Point mutations in a minibinder against TsaE

The target is the tRNA threonylcarbamoyladenosine biosynthesis protein TsaE from Gammaproteobacteria.

Target sequence: MTTVINFDLPDEAATRALGAALLDQAPDAGGRTLWVALHGPLGAGKSTLVRGALAALGWDGPVPSPTYTLVEPYTVDREVWHLDLYRLGDASEWDELGVEDAAPDCLLIEWPERIPELASRFDLHVSLDYREASRVVQLQASSPTGAQWLSRLRGYFQPIT

Starting binder sequence: SLLRIAMRKLIEVARELEPGANRTFAEAVKAFRELLAEGIGDEAEFERRAEEAARRILERYRREQ

All structures and outcomes described here are computed predictions, not experimental measurements.

1. Introduced into the starting binder, A to V at position 26 is a large setback for predicted binding. Binder A26, in the second helix, rests against target A56, and with valine the complex cannot be modelled reliably. The branched side chain may need more room than the gap allows. The starting design remains the parent sequence, the best so far.

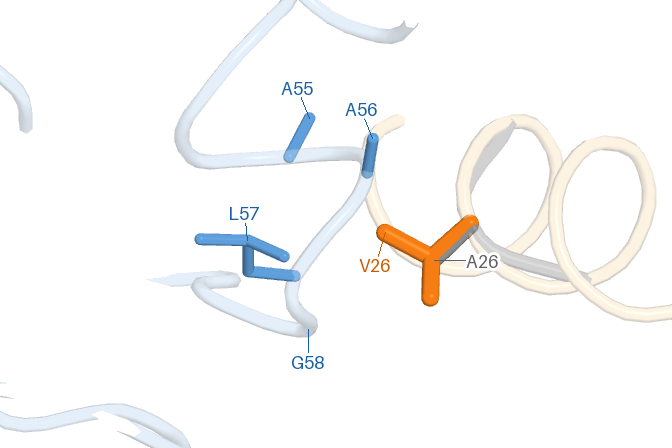
A to V at position 26, overlaid on the earlier design's pose near target A55, A56, L57 and G58, with the old side chain gray, the new one orange and target residues blue. Here and below, any dashes link polar atoms that lie close in one sampled model; some don't hold up in repeat predictions, and the text doesn't count them.

2. Carrying V to F at position 29, the binder forms a predicted interaction much stronger than that of the parent sequence. Valine at this second-helix position touches only target A56, whereas phenylalanine also reaches A20 and D24. The ring probably fills space that valine leaves empty, outweighing the contact that binder A26 loses with target A56. This candidate becomes the parent sequence.

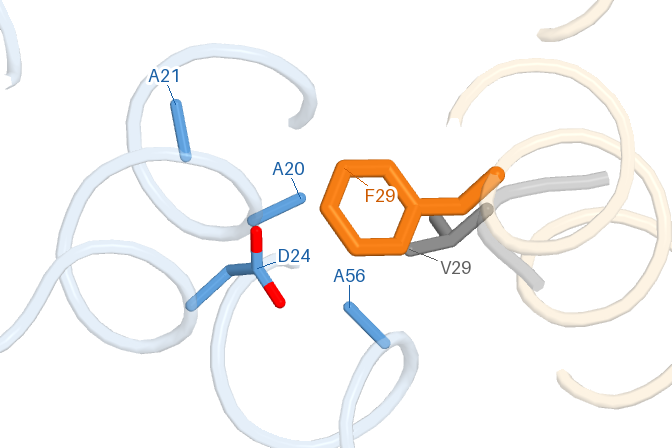
V to F at position 29, with target A20, A21, D24 and A56.

3. The variant with A to V at position 26, now alongside F29, looks like a much worse binder than the parent sequence in the prediction. The alanine only grazes target A55 and A56 here, yet valine again leaves the binder without a dependable placement. Light contact apparently does not imply spare room.

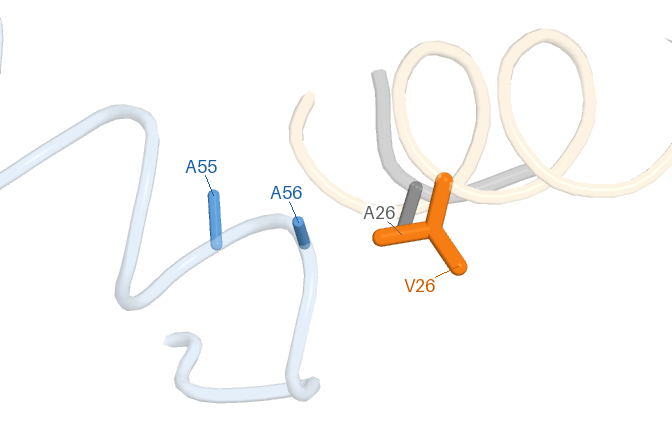
A to V at position 26, with target A55 and A56.

4. The mutation E to G at position 18 is a setback for predicted binding. The glutamate, in the loop after the binder's first helix, only brushes target R16, while glycine hydrogen-bonds to it through the backbone. However, binder N22 loses contact with target D60, and binder F25 with target A56. A more flexible loop may hold the second helix less well.

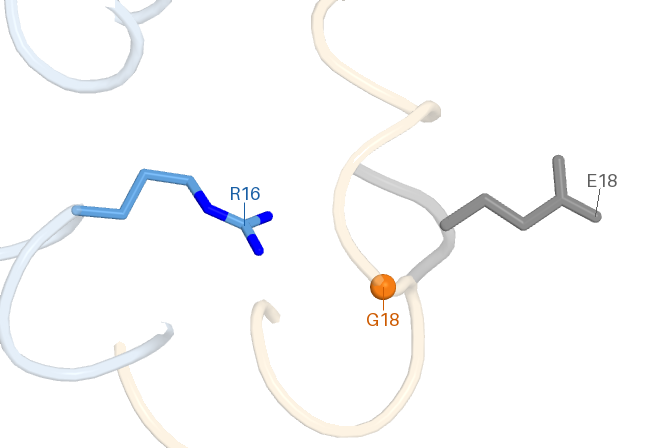
E to G at position 18, with target R16.

5. With I to L at position 11, the modelled interaction is much weaker than that of the parent sequence. Binder I11, in the first helix, lies across target A13, A14 and A17, and the leucine candidate has no reliable bound arrangement. Since both residues are hydrophobic and equal in size, the fit to this alanine patch probably depends on where the side chain branches.

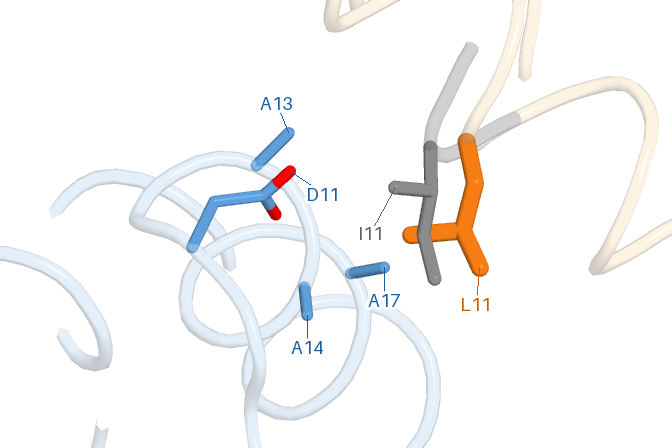
I to L at position 11, with target D11, A13, A14 and A17.

6. The candidate with L to P at position 3 is predicted to bind better than the parent sequence. Leucine contacts target G155 and Y156. Proline keeps only Y156, but binder R4 gains a hydrogen bond between its backbone and that of target G155. Proline is often well tolerated in the first turn of a helix, and here it may position the backbone for that bond. This candidate becomes the parent sequence.

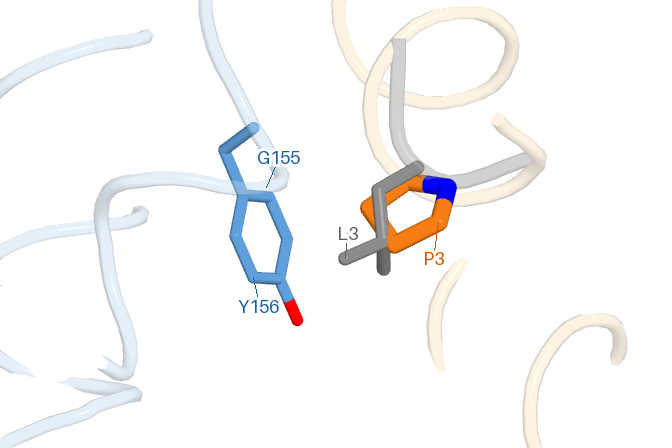
L to P at position 3, with target G155 and Y156.

7. Added to the binder bearing P3 and F29, A to V at position 26 is a large setback for computed binding. The alanine makes only a glancing contact with target A55, and valine once more yields an uncertain complex. The repeated result suggests that the second helix needs a small residue here to sit close to the target.

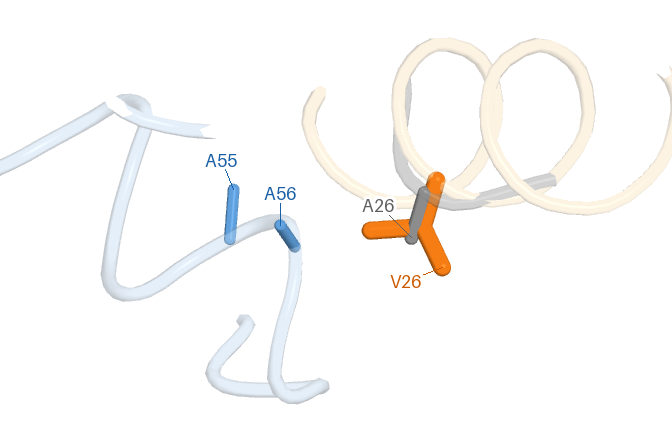
A to V at position 26, with target A55 and A56.

8. Carrying L to K at position 10, the binder is expected to interact much more weakly than the parent sequence. Binder L10, in the first helix, sits against target A17, and the lysine candidate finds no convincing position on the target. A likely reason is the cost of placing a charge against a nonpolar surface.

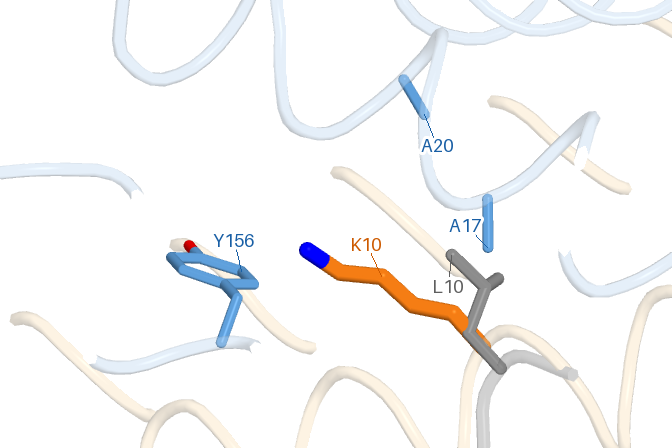
L to K at position 10, with target A17, A20 and Y156.

9. The variant with F to L at position 25 is modelled as a much worse binder than the parent sequence. Binder F25, in the second helix, spans target R16, A20, G52, A55 and A56, of which leucine retains only R16. Binder F29 also loses target A56, and binder S1 loses its hydrogen bond to the target G155 backbone. New contacts from binder A26 to target A56 and binder L36 to target Y156 do not compensate. Leucine appears too small to replace the ring, letting the binder shift.

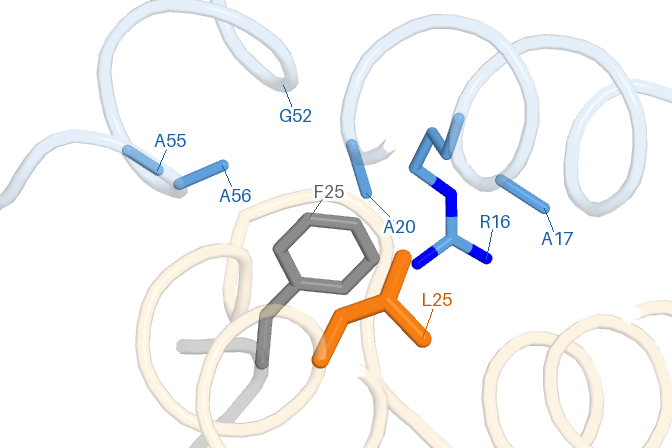
F to L at position 25, with target R16, A17, A20, G52, A55 and A56.

10. Introduced into the first helix, A to F at position 14 is a setback for predicted binding. The alanine touches target A13, and phenylalanine extends to R16 and A17 as well. Meanwhile, binder L10 loses target A17 and binder F25 loses target A20. The ring seems to gain its contacts by displacing neighbors that already fit.

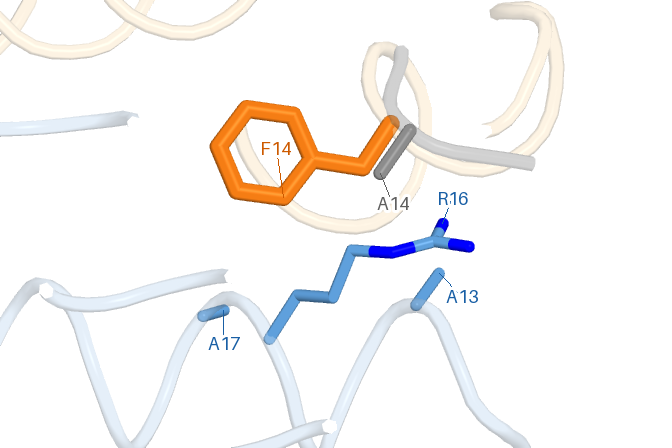
A to F at position 14, with target A13, R16 and A17.

11. With R to Y at position 23, the computed interaction is weaker than that of the parent sequence. Binder R23, early in the second helix, lies against target D60 and forms a salt bridge with it. Tyrosine makes no lasting contact with the target, and binder N22 also loses D60. An uncharged ring is probably a poor substitute beside this acidic loop residue.

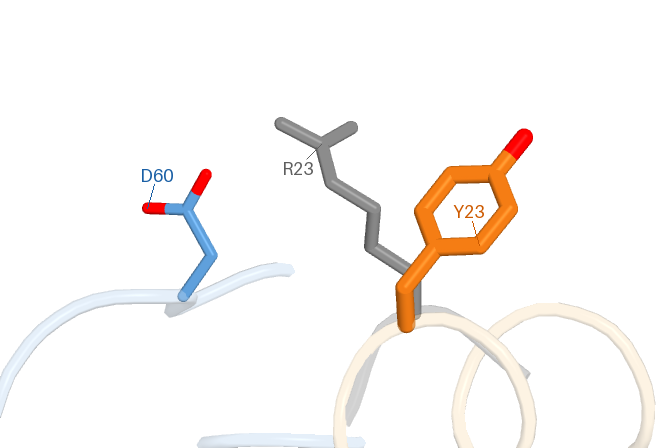
R to Y at position 23, with target D60.

12. The candidate with R to L at position 4 is predicted to bind about as well as the parent sequence. The arginine, in the first helix, contacts target Y156, F157 and Q158, hydrogen-bonding to Q158 and the F157 backbone. Leucine keeps only the F157 contact and the backbone bond to G155. The lost interactions may be worth little if they are exposed to competing water. The parent sequence keeps R4.

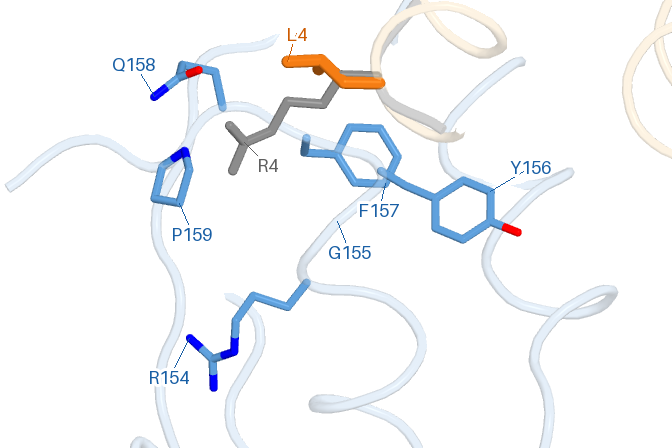
R to L at position 4, with target R154, G155, Y156, F157, Q158 and P159.

13. The mutation R to L at position 15 is a large setback for predicted binding. Binder R15, late in the first helix, forms a salt bridge with target D11. Leucine trades this for a nonpolar contact with target A13, and binder N22 loses target D60. The charge pair appears to matter much more than the added hydrophobic contact.

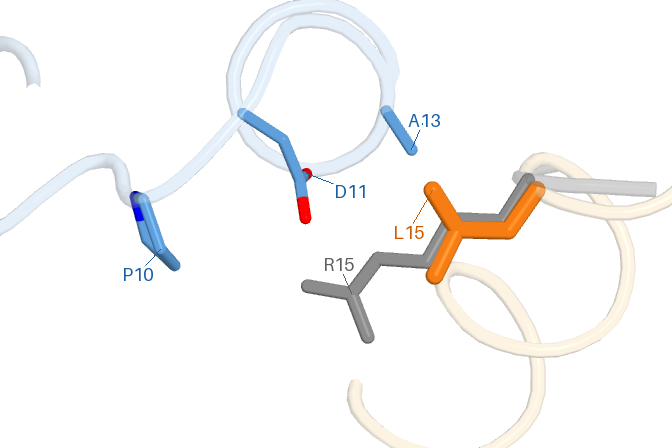
R to L at position 15, with target P10, D11 and A13.

14. Carrying R to Y at position 33, the binder has a much weaker predicted interaction than the parent sequence. Binder R33, in the second helix, forms a salt bridge with target D24, and with tyrosine the binding mode becomes uncertain. The rigid ring may fit poorly where a flexible polar side chain can adapt.

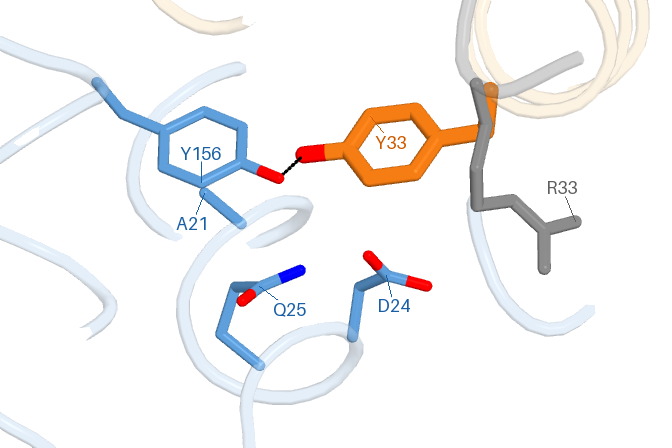
R to Y at position 33, with target A21, D24, Q25 and Y156.

15. The variant with R to Q at position 33 looks like a better binder than the parent sequence in the model. Glutamine replaces the salt bridge to target D24 with hydrogen bonds to both D24 and Y156. Positive charge therefore seems unnecessary here, and the shorter amide may be better placed to link the two target helices. This candidate becomes the parent sequence.

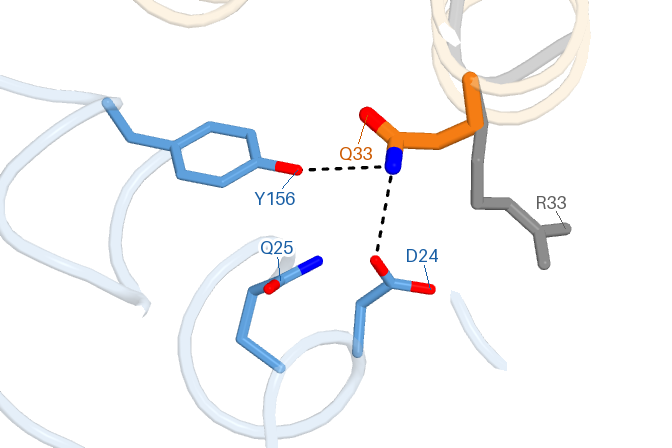
R to Q at position 33, with target D24, Q25 and Y156.

16. Introduced into this binder, R to E at position 23 is a large setback for predicted binding. As with tyrosine, the salt bridge to target D60 disappears, the new side chain holds no stable target contact, and binder N22 loses D60. Glutamate probably adds charge repulsion, which would explain the larger penalty.

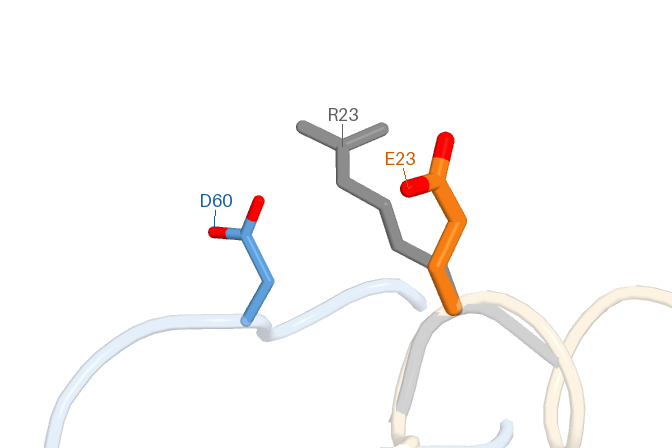
R to E at position 23, with target D60.

The best design overall is candidate 15, which combines L to P at position 3, V to F at position 29 and R to Q at position 33. Its interface is modelled with confidence, and it is predicted to bind much better than the starting design.

Final binder sequence: SLPRIAMRKLIEVARELEPGANRTFAEAFKAFQELLAEGIGDEAEFERRAEEAARRILERYRREQ

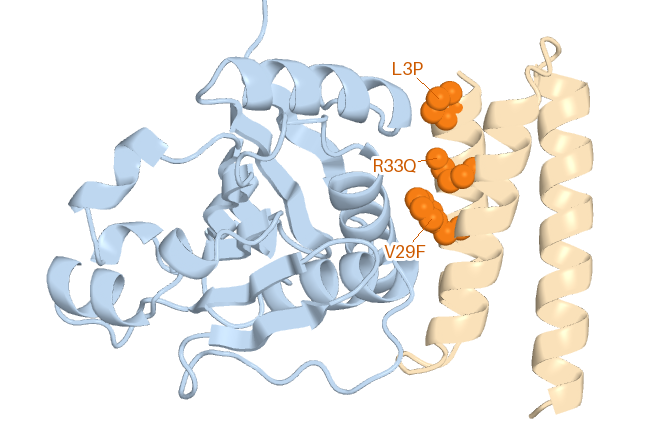
The final complex, with the target pale blue, the binder pale orange and side chains that differ from the start shown as orange spheres.

The predictions favor a closely fitted hydrophobic center against this target's alanine-rich helices. Aromatic rings at binder positions 25 and 29 cover the surface around target A20, G52, A55 and A56, while binder L10 and I11 cover target A13, A14 and A17. Binder M7, which was not varied, also reaches target Y156 and F157. Around this center, the predictions favor arginine at binder positions 15 and 23, opposite target D11 and D60, and glutamine at position 33, bonded to target D24 and Y156. Proline suits binder position 3, beside target Y156, and position 4 accepts either arginine or leucine.

The predictions disfavor enlarging the alanines at binder positions 14 and 26, and replacing I11 or F25 with leucine. They also weigh against lysine at position 10, glycine at 18, tyrosine at 33, and loss of the positive charge at 15 or 23, especially its reversal at 23.